Engineer: What is the target?

Analyst: A bacterial transferase hexapeptide repeat protein, or possibly one domain of it. The site spans several strands and their adjoining loops.

Engineer: Here is the target: MTIGKGSAMAPNTSLRNGERISIGDNCHIGERCSLWAGESNGKISIGDFVSLAPNVFITASDYQFKKGLNFRQQAKRDRDVTIGNDVWIGTNVTITAGVTIGDGCIIAAGAVVTKDLSPNSIAGGVPAKKIKERV

And the starting nanobody: QVQLQESGGGLVQAGGSLRLSCAASGSISSLSYLGWYRQAPGKQRELVAAIAEYDFTRYANSVKGRFTISRDNAANTVYLQMNSLKPEDTAVYYCNVVNFPSATRADEYWGQGTQVTVSS

Analyst: Numbering runs sequentially along each chain, not by an antibody scheme, and every swap is in the binder. All structures and binding effects here are computed and would need confirming by experiment.

Engineer: The first round is A106W with E108W, in CDR3. A106 touches target I131, while E108 forms a salt bridge with target R134 and hydrogen-bonds to the V135 backbone. Predicted verdict?

Analyst: Very detrimental, so the starting design stays. No reliable binding pose emerges. Added bulk or the loss of the acid could be responsible.

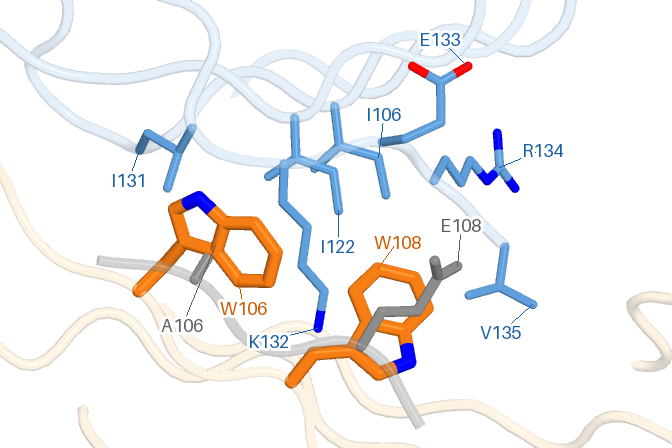
A106W and E108W near target I131, R134 and V135, with old side chains gray, new ones orange and target residues blue. These views use one predicted model apiece and draw its polar contacts as dashes; the text counts only contacts that most of the models share.

Engineer: Y33, in CDR1, rests against target W88 and I106. True or false: Y33F strengthens predicted binding.

Analyst: False; it is essentially unchanged, and the swap is not kept. Phenylalanine makes the same contacts, suggesting the hydroxyl adds little.

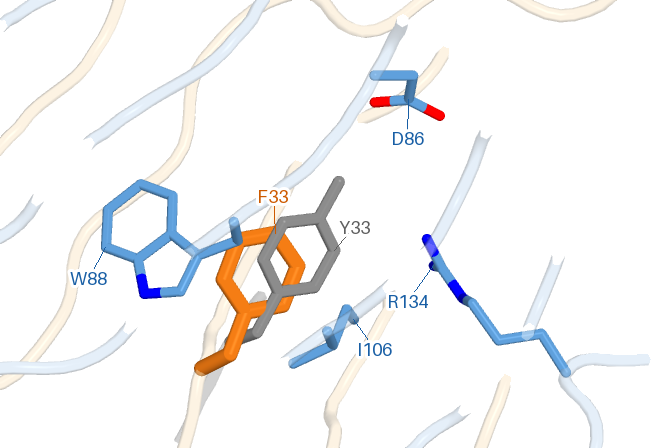
Y33F beside target W88 and I106.

Engineer: A106 touches target I131, and D107 pairs with target K132. Is predicted binding preserved, improved or reduced after A106K with D107N?

Analyst: Sharply reduced, with no dependable pose. Removing an acid and adding a lysine near target K132 may cause repulsion.

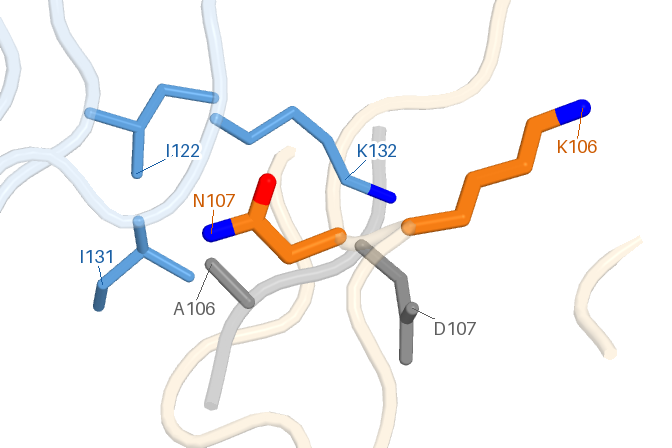
A106K and D107N, overlaid on the earlier pose, near target I131 and K132.

Engineer: Y54, in CDR2, lies against target P54 and T91; R105, in CDR3, grazes target I131. Does Y54H with R105P raise, lower or preserve predicted binding?

Analyst: Lowers it greatly, and the placement becomes uncertain. Proline may distort CDR3, but the histidine could also contribute.

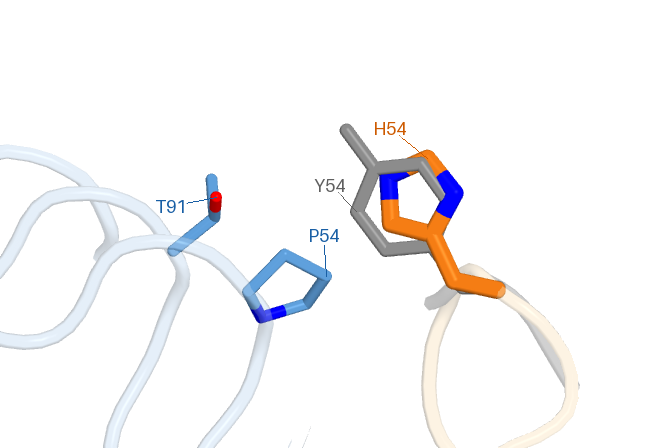
Y54H, overlaid on the earlier pose, near target P54 and T91.

Engineer: Next come Y33F, A52F and E53D. Y33 and A52 flank target W88, and E53 hydrogen-bonds to the target T91 backbone. Positive, negative or null for predicted affinity?

Analyst: Positive, most likely, and all three enter the best design so far. F52, in CDR2, reaches target W88, I89, G90 and I106, plausibly covering greasy surface that alanine leaves open. D53 keeps the hydrogen bond, while binder Y54 loses its contacts. Y33F alone is neutral, but the other swaps cannot be separated.

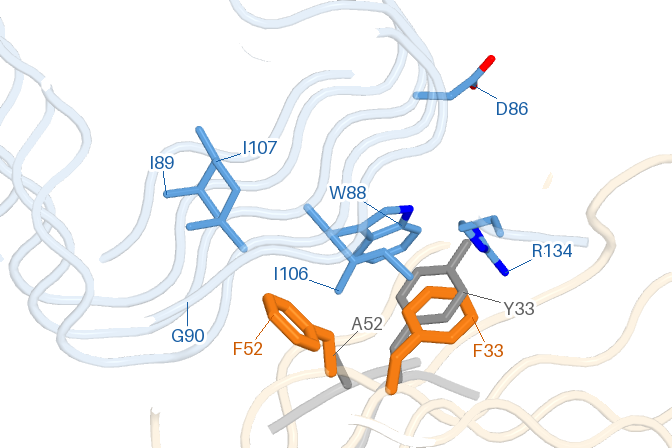
Y33F and A52F around target W88, I89, G90 and I106.

Engineer: F56 meets target H28, S51 and L52; F100 covers target I106, A108 and I122; A106 touches target I131. Good or bad for predicted binding: F56Y, F100Y and A106P?

Analyst: Very bad, and no convincing pose remains. Burying hydroxyls may be costly, or proline may bend the loop unfavorably.

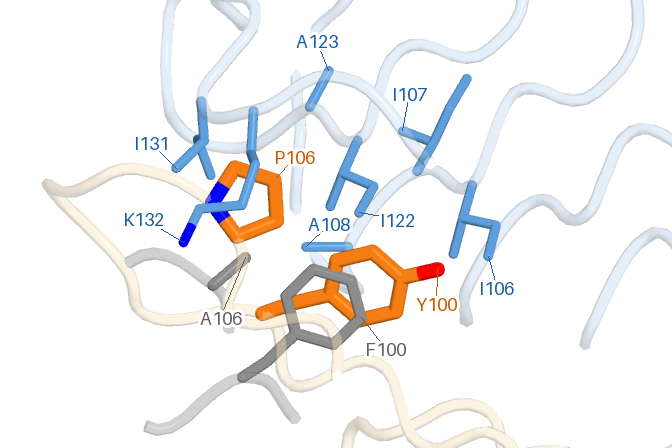
F100Y and A106P, overlaid on the earlier pose, near target I106, I122 and I131.

Engineer: A50 touches target W88, V98 sits on target I106 and I122, and T104 brushes target G125 and I131. Predicted verdict on A50G, V98T and T104G?

Analyst: Detrimental. G50 hardly reaches target W88, T98 puts a polar group against the isoleucines, and binder A103 loses its backbone hydrogen bond to target G125. The glycines may also loosen the structure.

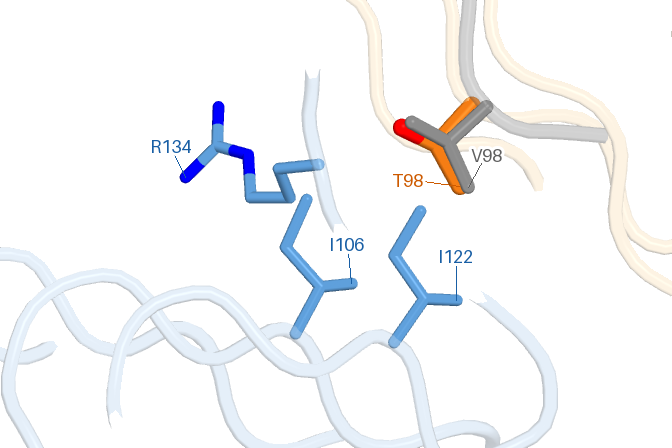
V98T beside target I106 and I122.

Engineer: R58 lies against target F49 and W88 and hydrogen-bonds to the F49 backbone. True or false: R58K improves predicted binding.

Analyst: False; it gets weaker. Lysine still touches both rings, but its hydrogen bond goes to the target N26 backbone. Charge is unchanged, so arginine's flat, multi-donor tip probably suits this aromatic patch better.

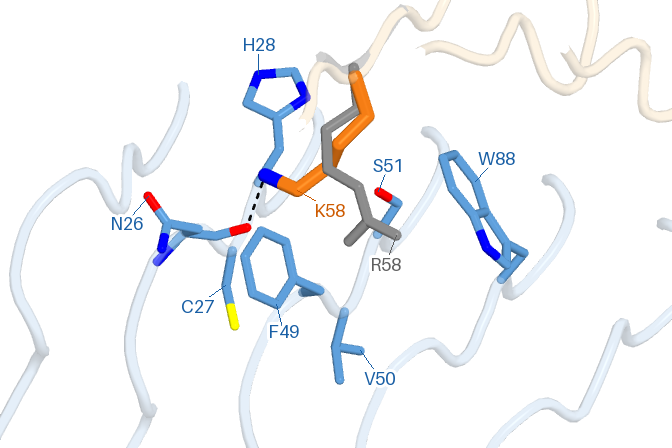
R58K among target N26, F49 and W88.

Engineer: D53 hydrogen-bonds to the target T91 backbone, and E108 engages target R134 and V135. Do D53E and E108D preserve, improve or reduce predicted binding?

Analyst: They roughly preserve it, and neither is kept. Both backbone hydrogen bonds survive. The salt bridges to target R134 and K132 disappear, perhaps offset by new hydrogen bonds to target N26 and K132.

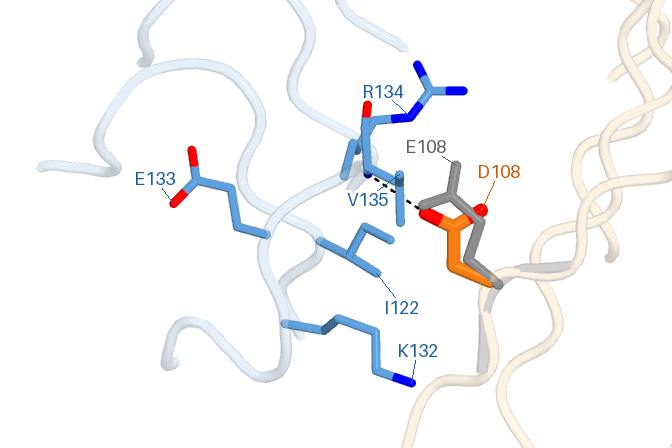
E108D near target I122, R134 and V135.

Engineer: Y54 now has no lasting contact with the target. Does Y54G raise, lower or preserve predicted binding?

Analyst: Lowers it. Glycine makes no contact either, and binder R58 loses its hydrogen bond to target F49. An indirect effect on CDR2's shape is possible.

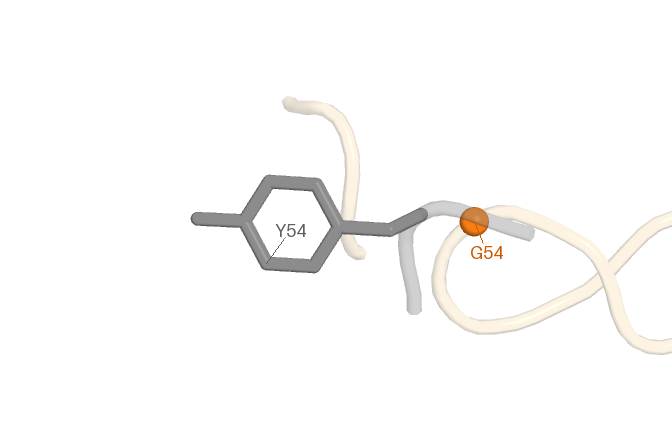
Y54G, with no target residue close enough to show.

Engineer: L31, in CDR1, only skims target A109. Rate L31R as positive, negative or null for predicted affinity.

Analyst: Positive, most likely, so R31 joins the best design so far. It settles against target A109, while binder L47 gains contact with target F49 and binder R58 with target H28. The longer side chain may help reseat the interface.

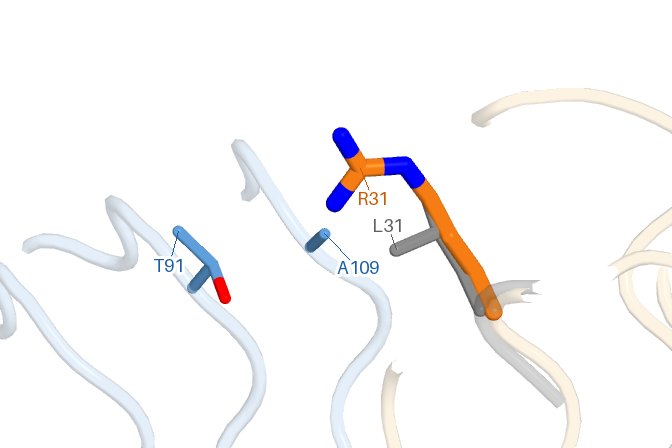
L31R near target T91 and A109.

Engineer: D53 now hydrogen-bonds to both the backbone and side chain of target T91. Good or bad for predicted binding: D53E alone?

Analyst: Very bad. Glutamate keeps the backbone bond but loses the other, and binder F52 comes off target I106. The extra length seems to fit poorly here. Its earlier tolerance, with E108D and without R31, suggests context matters.

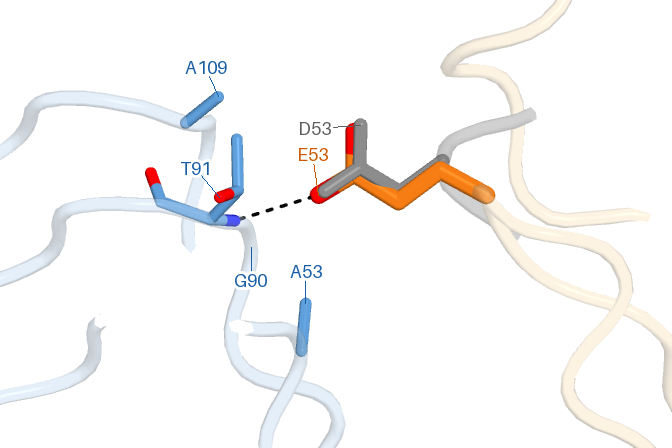
D53E beside target G90 and T91.

Engineer: D53 holds target T91, F56 lies along target H28 and S51 to A53, and F100 covers target I106, A108 and I122. Predicted verdict on D53N, F56L and F100L?

Analyst: Neutral, so nothing is carried forward. N53 loses the hydrogen bonds, L56 leaves target L52, and L100 retains only target A108. Binder R58 gains a salt bridge with target D86, which may partly compensate.

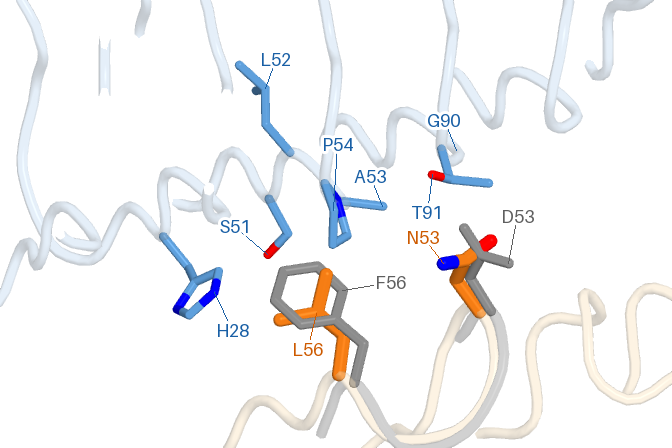
D53N and F56L near target H28, S51, A53 and T91.

Engineer: V98 nestles against target I106 and I122. True or false: V98W strengthens predicted binding.

Analyst: False; it gets much weaker. Tryptophan reaches further, to target K132 and R134, but binder Y37 loses its hydrogen bond to R134. The large ring probably crowds its neighbors despite touching more of the target.

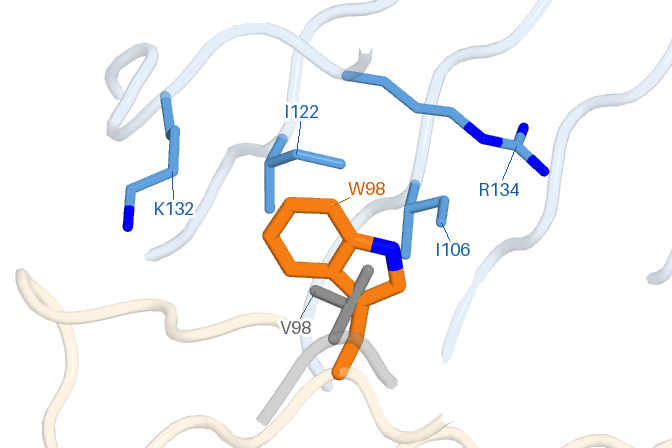
V98W among target I106, I122, K132 and R134.

Engineer: F56 lies along target H28 and S51 to A53, and A103 bonds backbone to backbone with target G125. Is predicted binding preserved, improved or reduced by F56Y with A103F?

Analyst: Greatly reduced. F103 keeps its bond, but Y56 touches only target H28. The hydroxyl may push the ring out of place, though F56Y never appears alone.

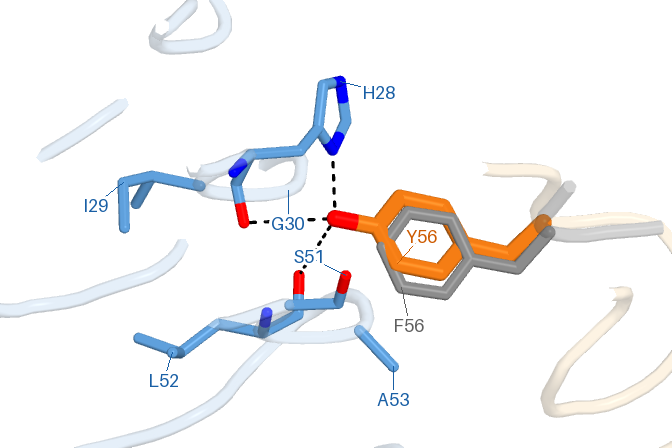
F56Y near target H28, S51, L52 and A53.

Engineer: F100 spans target I106, A108 and I122, and E108 pairs with target R134. Does F100L with E108Q raise, lower or preserve predicted binding?

Analyst: Lowers it. Leucine again reaches only target A108. Glutamine hydrogen-bonds to the backbones of target E133 and V135 but cannot form the salt bridge, and binder N96 lets go of R134. Either swap could contribute.

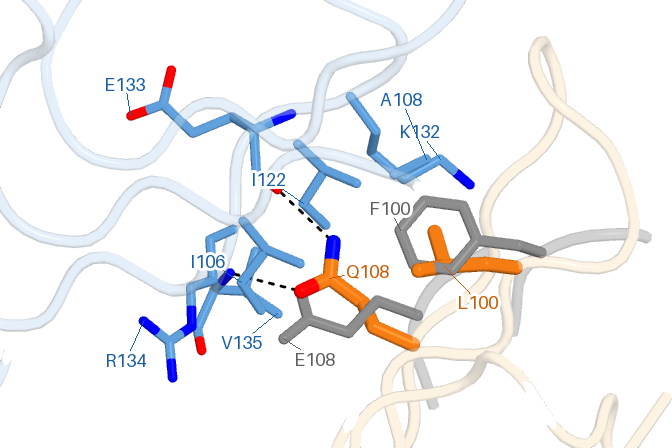
F100L and E108Q near target A108, I122 and R134.

Engineer: Neither L34, in CDR1, nor Y54 makes sustained contact with the target. Are L34M and Y54G together positive, negative or null for predicted affinity?

Analyst: Positive, most likely, and both enter the best design so far. Neither new residue engages the target, so contacts don't explain it. Y54G alone is unfavorable before R31 arrives; M34 or that changed background may alter how the loops sit.

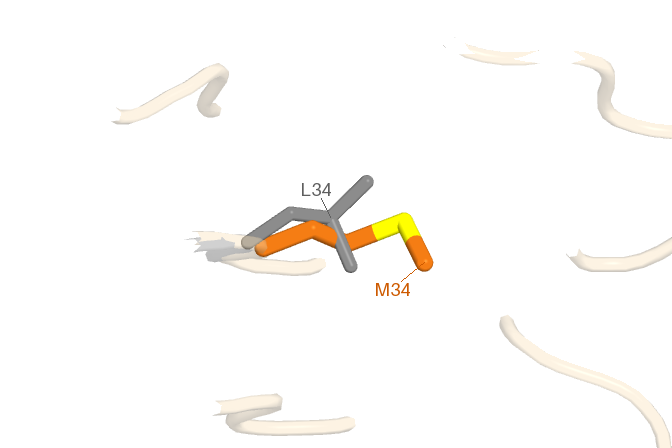
L34M, with no target residue close enough to show.

Engineer: V98 and F100 share target I106 and I122, with F100 also on target A108. Good or bad for predicted binding: V98I with F100L?

Analyst: Bad. I98 shifts to target I122 and R134, and L100 keeps only target A108. Neither now covers target I106, which plausibly accounts for the decline.

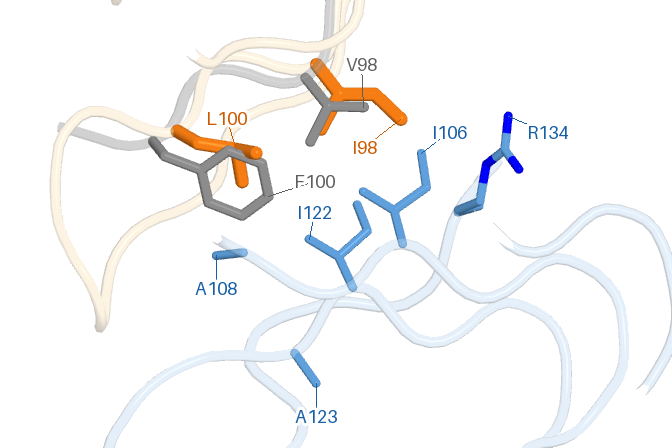
V98I and F100L near target I106, A108, I122 and R134.

Engineer: Which design comes out best overall?

Analyst: The one carrying L31R, Y33F, L34M, A52F, E53D and Y54G. It has a confidently modelled interface and is predicted to bind far better than the start.

Its sequence is: QVQLQESGGGLVQAGGSLRLSCAASGSISSRSFMGWYRQAPGKQRELVAAIFDGDFTRYANSVKGRFTISRDNAANTVYLQMNSLKPEDTAVYYCNVVNFPSATRADEYWGQGTQVTVSS

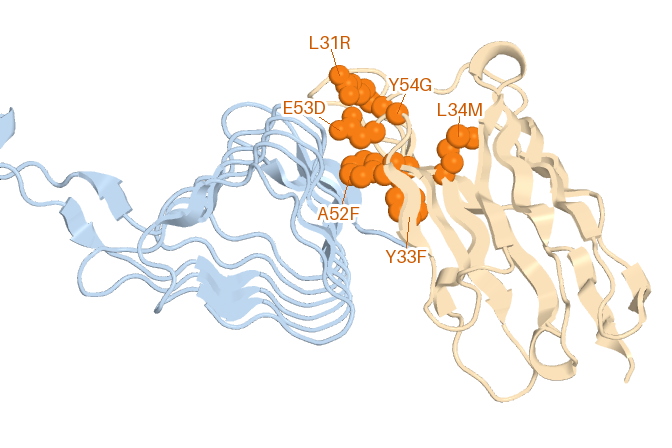
The final complex, with the target pale blue, the binder pale orange and the changed side chains as orange spheres.

Engineer: What does this target want from a binder?

Analyst: The predictions favor close-fitting nonpolar cover across target W88, I106 and I122, supplied by binder F33, A50, F52, V98 and F100. Binder F56 fits beside target H28, and arginine is preferred to lysine at binder 58, against target F49 and W88. Around that core, they favor a short acid at binder 53 for target T91, acids at binder 107 and 108 for target K132 and R134, and the backbone bond from binder A103 to target G125. Arginine at binder 31 also helps, while M34 and G54 are supported only as a pair.

They disfavor tryptophan at binder 98 and, with R31 present, glutamate at 53. More tentatively, since these swaps come in combinations, avoid tyrosine at 56, prolines in CDR3, replacing binder A106, or removing the CDR3 acids.